# Mutating a nanobody against Haematobacter MobA

The target is MobA from Haematobacter, or possibly one domain of it, and the binder is a nanobody of 123 residues. Every structure and binding outcome here is a prediction, with no measurement behind it.

Target sequence: MRVGLLLAGGLSRRFGTQDKLLADWTGHPLISWAASALAAVPLEARIAVAAPELSPLLPGYDMLRPPRPAEQSASLRLGVRRAREMGADRLLIVLADMPRIDTATMAAVLSGRGASCVTDGVRRMPPAAFDADSFEALLALEGDRGAGHMLQTITGDGLIQVAPQMLHDIDRPADLTGETSGSE

Starting nanobody: QVQLVESGGGLVQAGGSLRLSCTASGRTSSIELIAWFRQAPGKERDRVSAINLRSSYKWYHDSVKGRFTISRDNAKNTVYLQMNSLKPEDTAVYYCAARLSGPKRSGGRFDYWGQGTQVTVSS

Co-folded model of the target and the binder:
């Protein structure tokens, strides 16, 4: 059983999270791009950790309210716990503020064995996929020691090469206009 | 060891209803998840619904959402699948399966299976 997890509960210091994810990006709300791409991946279930007000943009997602204060690791643990409750065997983790990641890239990460993620040769980022054997390690993450260090251990076939532009996140209002900012 | 026995299958006209039962016996306290699977002739076995016995979380495949309901009776160690608005494509052998709590052995395999019950939906 393959399950997708969309993380949409973090706060940007330069935005409010709801304002960021509802803002127009290339003709649609920012969250819609990642959510639609993940909806097109062949998965048995999809979980979103997102504010309830976002649910109209997340049809077919099992909605979880982000913990307060929202940390990346707390939202991730909540989603992993739900995936384990569902009986998930493999979990694909996607960030809602990376609108350039497409369905083909998500599917490539999902199809790998063991831990997988994307890389541009410098950074390692979600989309990331983990087998059920890794769920206890994901549930042990705390504070600002999120999944990033687990991505650093991925080698070989677990690394899906992508163009650096695909890893750009939307973090501040200037990013919404399509202007390319430096590494954010 | 756990044993699972399905019952409640049969022949029903399209649009009708059936309730399947999965009764567990043996070391049932170690069961974390009960799932219903179905297999039509010449097709792969598909997961239809599941219930987590620790959290009461319920999952449904998209093809049955709104028509099927999973529930449990803890006193009877029984999980039910209420199947409403049945369609000919729901025709299959239905299996219940149990996943035990504790260390995962094969990344989500089910440890125990029932023998199956036939559901036939006529047009």
């Amino acid at each position: 059983m393959r399950v997708g997890l969309l993380l949409a509960g973090g706060l940007s210091r330069r935005f409010g999270t709801q304002d960021k994810l509802l803002a127009d990006w290339t003709g649609h709300p920012l969250i819609s791009w990642a959510a639609s791409a993940l909806a097109a991946v062949p998965l048995e279930a999809r979980i979103a950790v997102a504010a309830p007000e976002l649910s109209p943009l997340l049809p077919g997602y099992d909605m979880l309210r982000p913990p307060r204060p929202a940390e990346q690791s707390a939202s991730l643990r909540l989603g992993v716990r739900r995936a384990r409750e569902m009986g998930a065997d493999r979990l694909l983790i996607v960030l809602a503020d990376m609108p350039r990641i497409d369905t083909a890239t998500m599917a490539a990460v999902l199809s790998g064995r063991g831990a997988s993620c994307v890389t541009d040769g410098v950074r390692r980022m979600p989309p990331a996929a983990f087998d059920a054997d890794s769920f206890e390690a994901l549930l042990a993450l705390e504070g600002d020691r999120g999944a990033g260090h687990m991505l650093q251990t991925i080698t070989g076939d677990g690394l899906i090469q992508v163009a650096p532009q695909m890893l750009h996140d939307i973090d501040r209002p200037a990013d919404l206009t399509g202007e390319t900012s430096g590494s954010e | 060891q756990v044993q699972l026995v399905e019952s409640g299958g049969g022949l029903v006209q399209a649009g009708g209803s059936l309730r399947l039962s999965c009764t567990a016996s043996g070391r049932t306290s170690s069961i974390e998840l009960i799932a219903w699977f179905r297999q039509a002739p010449g097709k792969e076995r598909d997961r239809v619904s599941a219930i987590n016995l620790r959290s009461s979380y319920k999952w449904y495949h998209d093809s049955v959402k709104g028509r099927f309901t999973i529930s449990r009776d803890n006193a009877k160690n029984t999980v039910y699948l209420q199947m409403n608005s049945l369609k000919p494509e729901d025709t299959a052998v239905y299996y219940c399966a149990a996943r035990l709590s504790g260390p995962k052995r094969s990344g989500g395999r089910f440890d125990y299976w029932g023998q199956g019950t036939q559901v036939t939906v006529s047009s």

Numbering runs sequentially along each chain and follows no antibody scheme. The site on MobA centres on a helix carrying R82, R84, E85 and M86, and on the following loop, G87 to D89. Target residues M1, E44 and D62 lie alongside.

In the starting nanobody's CDR2, N52 hydrogen bonds to the backbone of target E85, and S55 also bonds to that residue. Binder Y57 bonds to target D62 and lies against the helix, while binder W59 rests on target M1 and E44. From CDR3, R99 bonds to the backbone of target G87 and forms a salt bridge with target D89, which also bonds to the backbone of binder G108. Framework R47 touches target M1.

Each round mutates the running best, initially this starting design, and is compared with it. All mutations are in the binder.

## Position 55 and the target helix

Given I34M and S55T in round 1, the variant is expected to fall short of the running best in binding MobA. Position 34 in CDR1 has no lasting target contact as either residue. T55 adds a methyl group but keeps serine's hydroxyl, along with its hydrogen bond and packing against target E85. The contacts do not explain the decline, and both mutations are dropped.

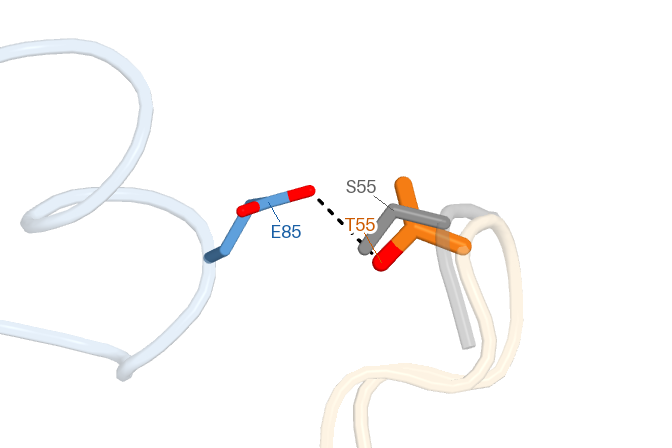
S55T beside target E85, with the old side chain in gray, the new one in orange and the target in blue. Here and below, any dashes link polar atoms that lie close in one sampled model; a bond that most other predictions lack is treated as absent in the text.

Round 2 makes two changes to the binder, S55K and G108R, and the predicted outcome is a steep decline in binding. The variant cannot be placed reliably on MobA, so its contacts are unknown. Positive side chains might seem natural partners for target E85 and D89, but both replace small residues already bonded there and may lack room.

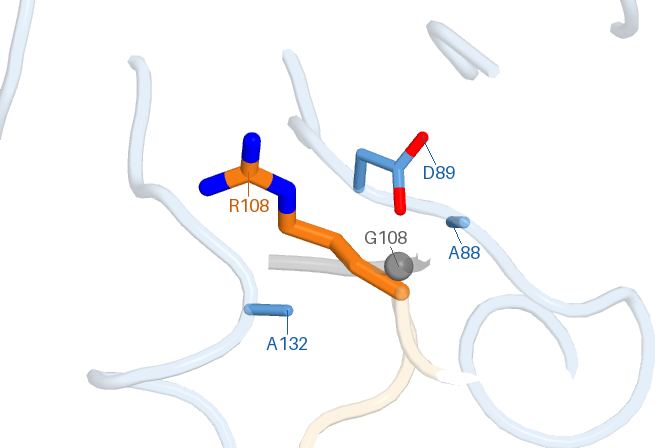
G108R with target A88, D89 and A132.

The E32D, S55T and S106Q variant of round 3 is predicted to bind more avidly than the running best. D32, like E32, has no steady partner, and T55 touches target E85 without the hydrogen bond. The longer Q106 reaches target R84, where serine had no stable contact.

Nearby, binder R99 gives up its bond to target G87 and its salt bridge for a bond to the backbone of target R84. Binder G108 gains a backbone-to-backbone bond with target G87. This resettling of CDR3 may explain the gain, though no single mutation can be credited. All three carry forward.

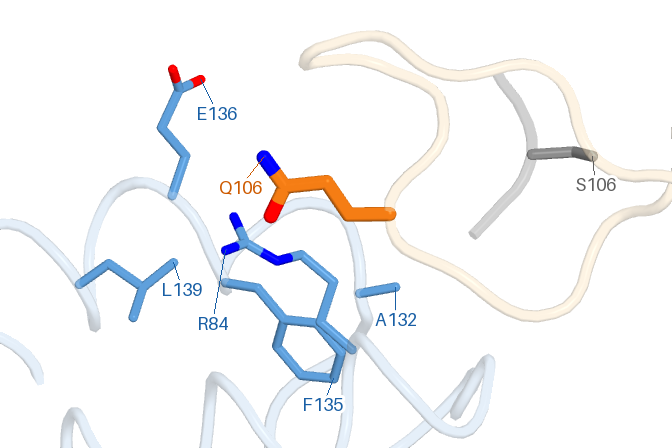
S106Q with target R84, A132, F135, E136 and L139, the old binder laid onto the new pose.

## The CDR2 strand and the CDR3 glycines

Upon K58I and S101A in round 4, the complex is predicted to form more readily. Neither position holds a target contact before or after. Binder W59, however, gains a hydrogen bond to the backbone of target E44 and loses packing against target M86. The benefit may be indirect, perhaps because isoleucine favors the strand conformation next to W59. Both mutations join the running best.

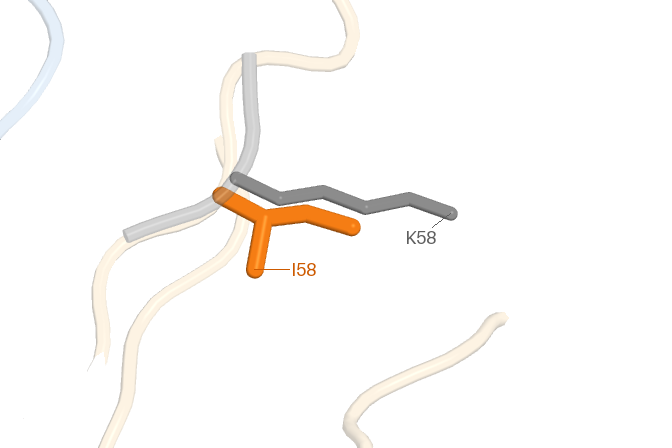
K58I, with no target residue close enough to be drawn.

Given Y57E and G108S, the round 5 variant is expected to fall far short of the running best. No dependable bound arrangement emerges. Y57 had bonded to target D62 and lain against D62, R82, E85 and M86. Glutamate removes that broad ring and would bring negative charge near acidic residues, a plausible cost, though G108S may contribute.

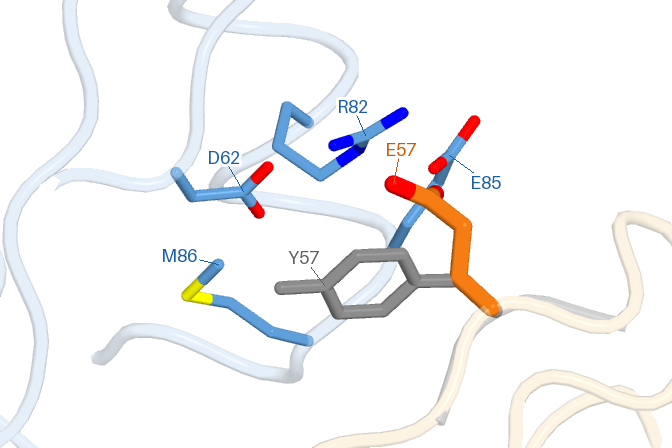
Y57E laid onto the earlier design's pose, with target D62, R82, E85 and M86.

In round 6 the binder receives Q106S and G108A, and the computed outcome is a large decline. In the running best, Q106 lies against target R84, F135 and E136 and hydrogen bonds to E136; serine keeps only the R84 contact. A108 touches target D89 and retains the backbone bond to it, but loses the one to target G87. Binder W59 also loses its bond to target E44. A new bond from the backbone of binder G102 to target R84 apparently cannot compensate.

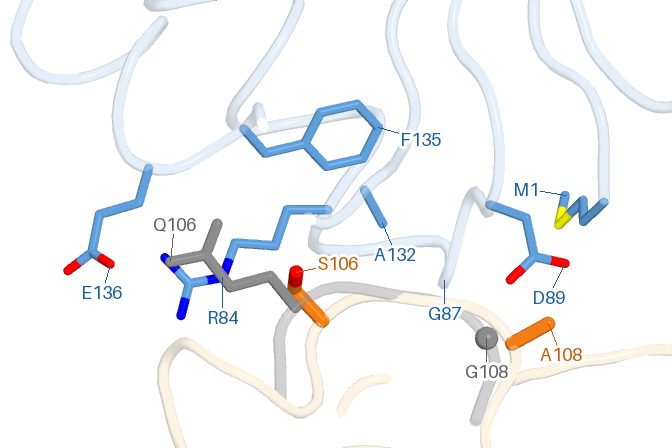
Q106S and G108A with target M1, R84, G87, D89, A132, F135 and E136.

## Around the end of the target helix

The N52R and G107N variant of round 7 is predicted to bind far less avidly than the running best. Its position on MobA is unresolved. N52 had bonded to the backbone of target E85, while G107 had skimmed target G87, A88, D89 and A132. Larger residues may crowd either spot.

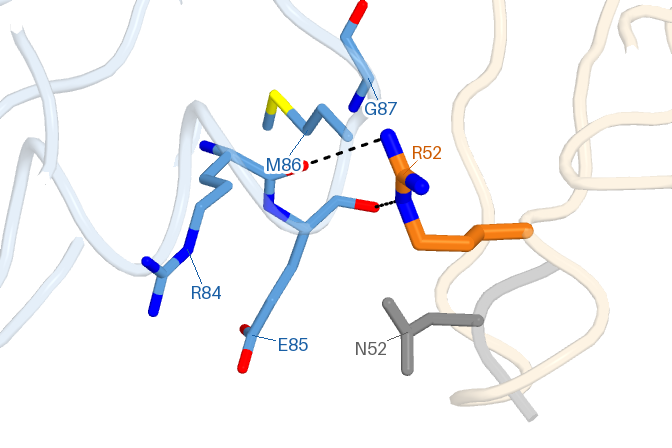
N52R with target R84, E85, M86 and G87.

Upon N52R and P103T in round 8, the complex is expected to form far less readily. Again there is no trustworthy placement. P103 had only grazed target E136, so suspicion falls on the repeated N52R, whose long side chain may be unable to reproduce asparagine's short reach to the backbone. Losing proline's rigidity could also matter.

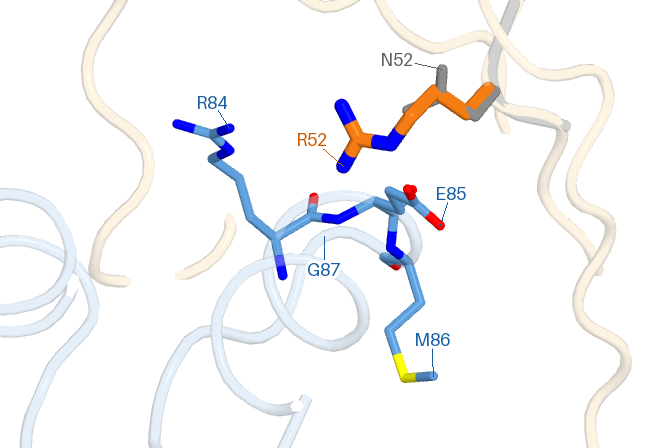
N52R laid onto the earlier design's pose, with target R84, E85, M86 and G87.

Given Y57R and G107D in round 9, binding is expected to fall well below that of the running best. The new contacts cannot be established. Arginine could in principle pair with target D62, but it lacks the aromatic ring that covers the helix. Aspartate at 107 would add bulk and negative charge near target D89.

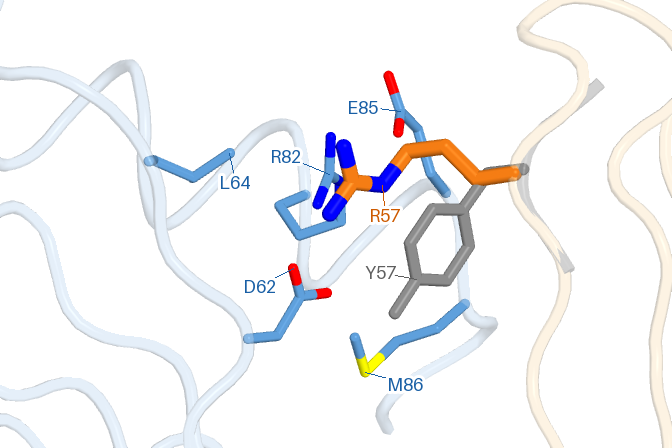
Y57R laid onto the earlier design's pose, with target D62, L64, R82, E85 and M86.

Round 10 introduces P103R and G108S, and the modelled outcome is a sharp drop in binding. R103 finds no steady partner, although target E136 was within reach of the proline. S108 hydrogen bonds to target D89 but lacks glycine's backbone bond to target G87, and binder Q106 comes away from target R84. Alanine lost the same G87 bond, suggesting that even a small side chain at 108 disturbs this close approach.

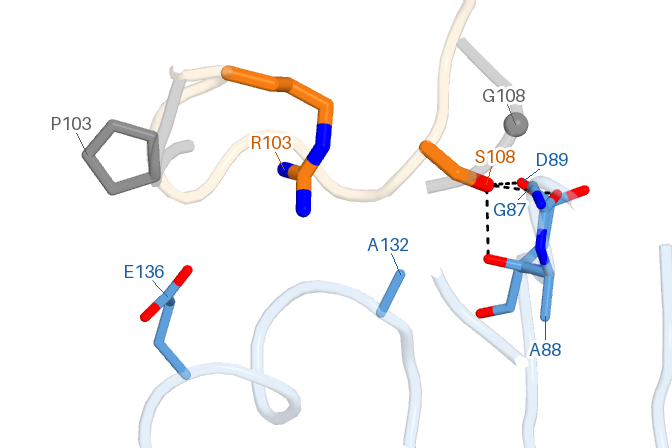
G108S and P103R with target G87, A88, D89, A132 and E136.

## The aromatic residues and CDR1

The L33R, W59V and R99S variant of round 11 is expected to bind much less avidly than the running best. It settles into no convincing orientation. Valine offers far less surface than tryptophan to target M1 and E44, and its side chain cannot hydrogen bond. Serine is probably too short to replace R99 at the backbone of target R84. L33 had only brushed target E85, M86 and G87, but any of the three mutations could contribute.

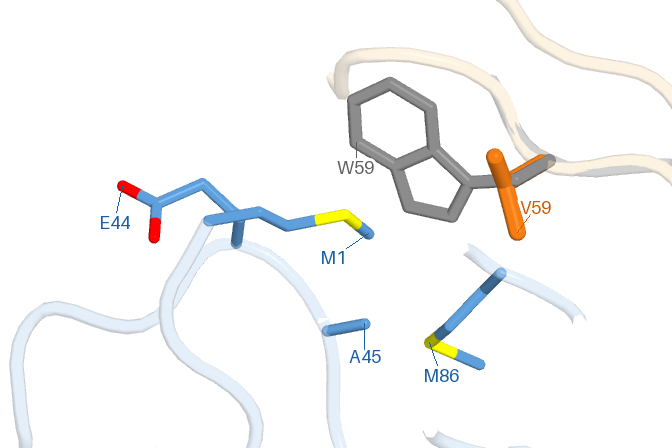
W59V laid onto the earlier design's pose, with target M1, E44, A45 and M86.

Upon L33R, Y57D and R99L in round 12, the complex is predicted to form much less readily. Its geometry is uncertain even with W59 intact. Leucine cannot supply the side-chain hydrogen bond of R99, and aspartate at 57 would face target D62 with a like charge and no ring. Their effects cannot be separated from that of L33R.

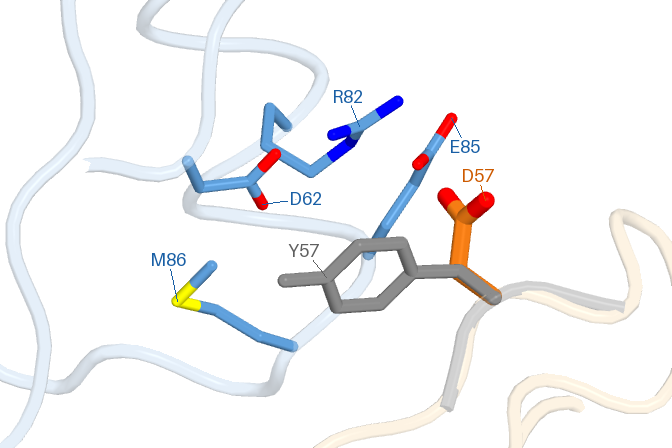
Y57D laid onto the earlier design's pose, with target D62, R82, E85 and M86.

Given N52R, Y57N and P103Y, the round 13 variant is expected to trail the running best by a wide margin. No reliable complex is available to inspect. The mutations replace the CDR2 residues that bond to target E85 and D62, as well as the proline near target E136. Asparagine is neutral, so charge repulsion at 57 cannot explain this loss. The round 4 design remains the running best.

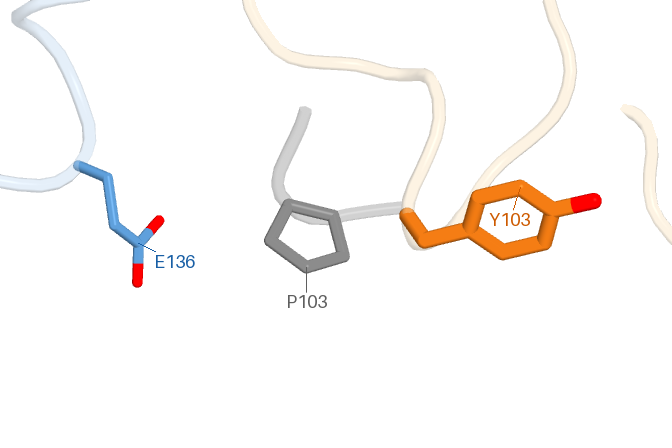
P103Y laid onto the earlier design's pose, with target E136.

## The rim of the interface

Round 14 changes the binder by R54D and R105N, and the predicted outcome for binding is an improvement. Neither arginine had a steady target contact. D54 has none either, N105 lightly touches target A132 and F135, and binder Y57 loses its packing against target E85.

These contacts explain little, but charge offers a possible reason. The site is rich in acidic residues yet also carries R82 and R84, and a less positive binder rim may sit more comfortably near those target arginines. Both mutations are kept.

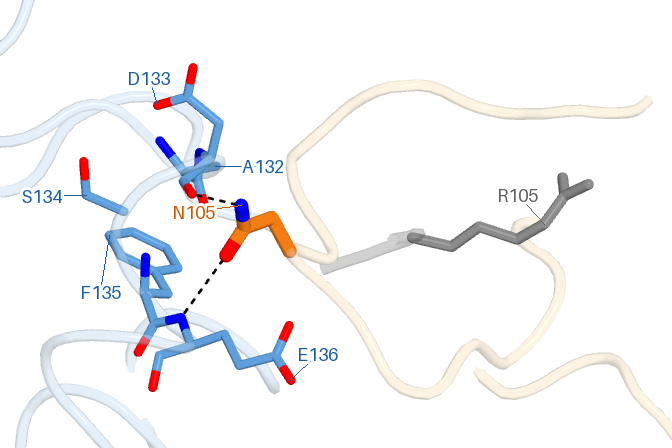
R105N with target A132, D133, S134, F135 and E136, the old binder laid onto the new pose.

The P103Y and N105H variant of round 15 is predicted to bind less avidly than the new running best. Tyrosine merely grazes target E136, as proline did, while histidine loses the light touch on target A132 and F135. The larger side chains gain no contact, and the loop may be less well ordered without proline.

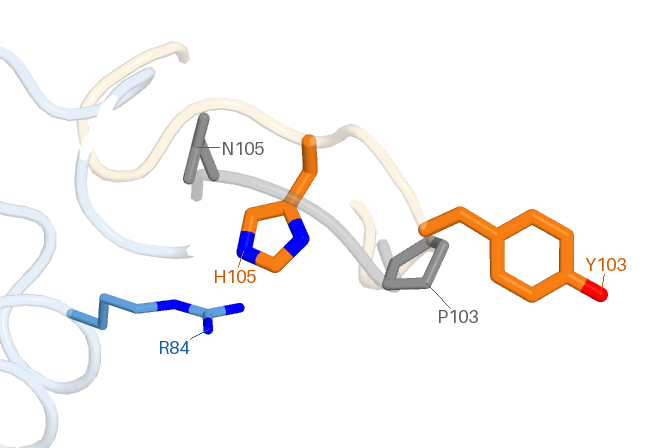
N105H and P103Y with target R84, the old binder laid onto the new pose.

## Across the target helix and loop

Upon Y57K and G107S in round 16, the complex is expected to form far less readily. The binder has no well-defined placement. A flexible lysine, though opposite in charge to target D62, is probably a poor substitute for a ring resting on target D62, R82 and M86. Serine at 107 may also crowd the target loop.

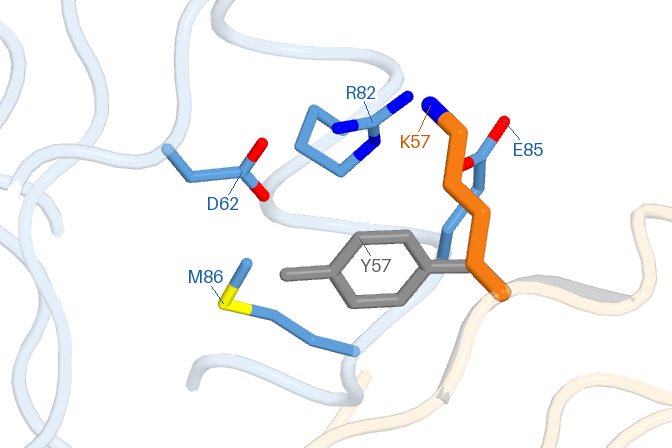
Y57K laid onto the earlier design's pose, with target D62, R82, E85 and M86.

Given G107L and G108E in round 17, the variant is expected to fall far short of the running best. It cannot be positioned with confidence. Only the glycines change, which shows that the prediction depends on at least one of them. Added bulk may keep the binder backbone from target G87 and D89, and D89 may also repel the glutamate.

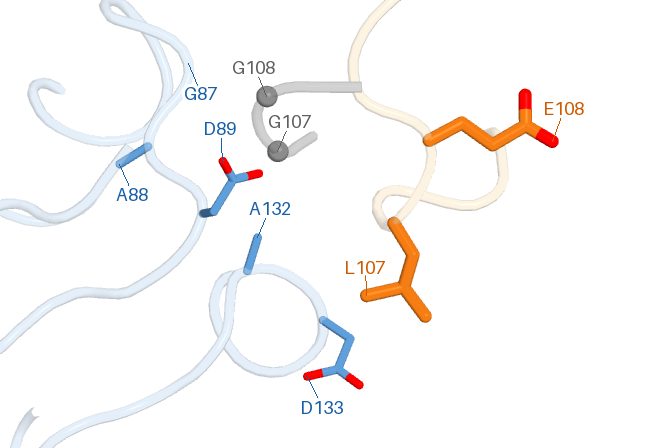
G107L and G108E laid onto the earlier design's pose, with target G87, A88, D89, A132 and D133.

In round 18 the binder takes L33S and P103K, and the computed outcome is a large decline in binding. No clear binding mode appears, although L33 had only slight contact with target E85 to G87, and P103 with target E136. Such light contacts hardly explain the size of the loss; one or both residues may help shape the binder's loops.

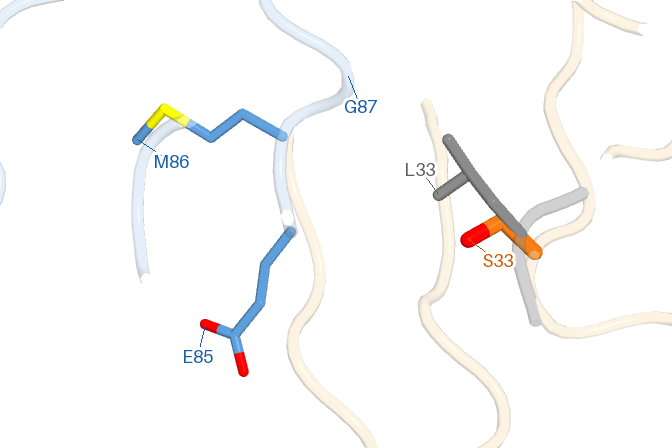
L33S with target E85, M86 and G87.

## The whole interface

The best design overall comes from round 14 and carries E32D, R54D, S55T, K58I, S101A, R105N and S106Q. It is predicted to bind far better than the starting nanobody, and its interface is modelled with confidence.

Final nanobody: QVQLVESGGGLVQAGGSLRLSCTASGRTSSIDLIAWFRQAPGKERDRVSAINLDTSYIWYHDSVKGRFTISRDNAKNTVYLQMNSLKPEDTAVYYCAARLAGPKNQGGRFDYWGQGTQVTVSS

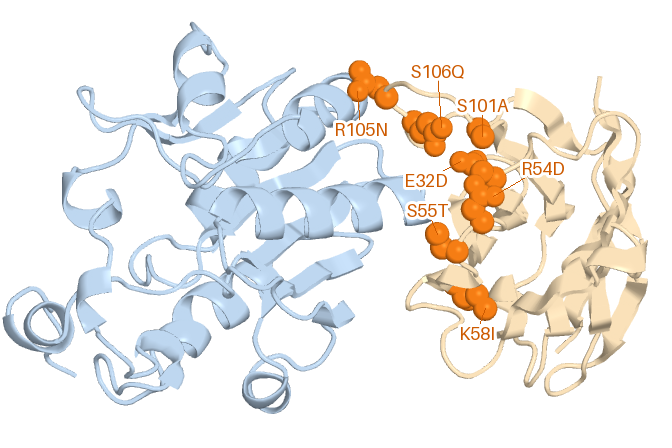
The final complex, with MobA in pale blue, the binder in pale orange and side chains that differ from the start as orange spheres.

The predictions favor a binder that combines aromatic packing with hydrogen bonds to MobA's backbone. In CDR2, that means tyrosine at 57 against target D62, R82 and M86, tryptophan at 59 against target M1 and E44, and compact polar residues, N52 and T55, at target E85. Long arginines reach the target backbone, binder R47 at M86 and G87 and binder R99 at R84. In CDR3, the favored arrangement also has glutamine at 106 against target R84, with glycines at 107 and 108 lying close to target G87 and D89.

The predicted gains come with mutations mostly at the edge of the interface or outside it, including removal of positive charge at 54, 58 and 105. The predictions argue against any side chain at 107 or 108, arginine at 52, trading Y57 for a charged or small polar residue, and replacing L33, W59, R99 or P103. Because every round combines mutations, these preferences for individual positions remain inferences.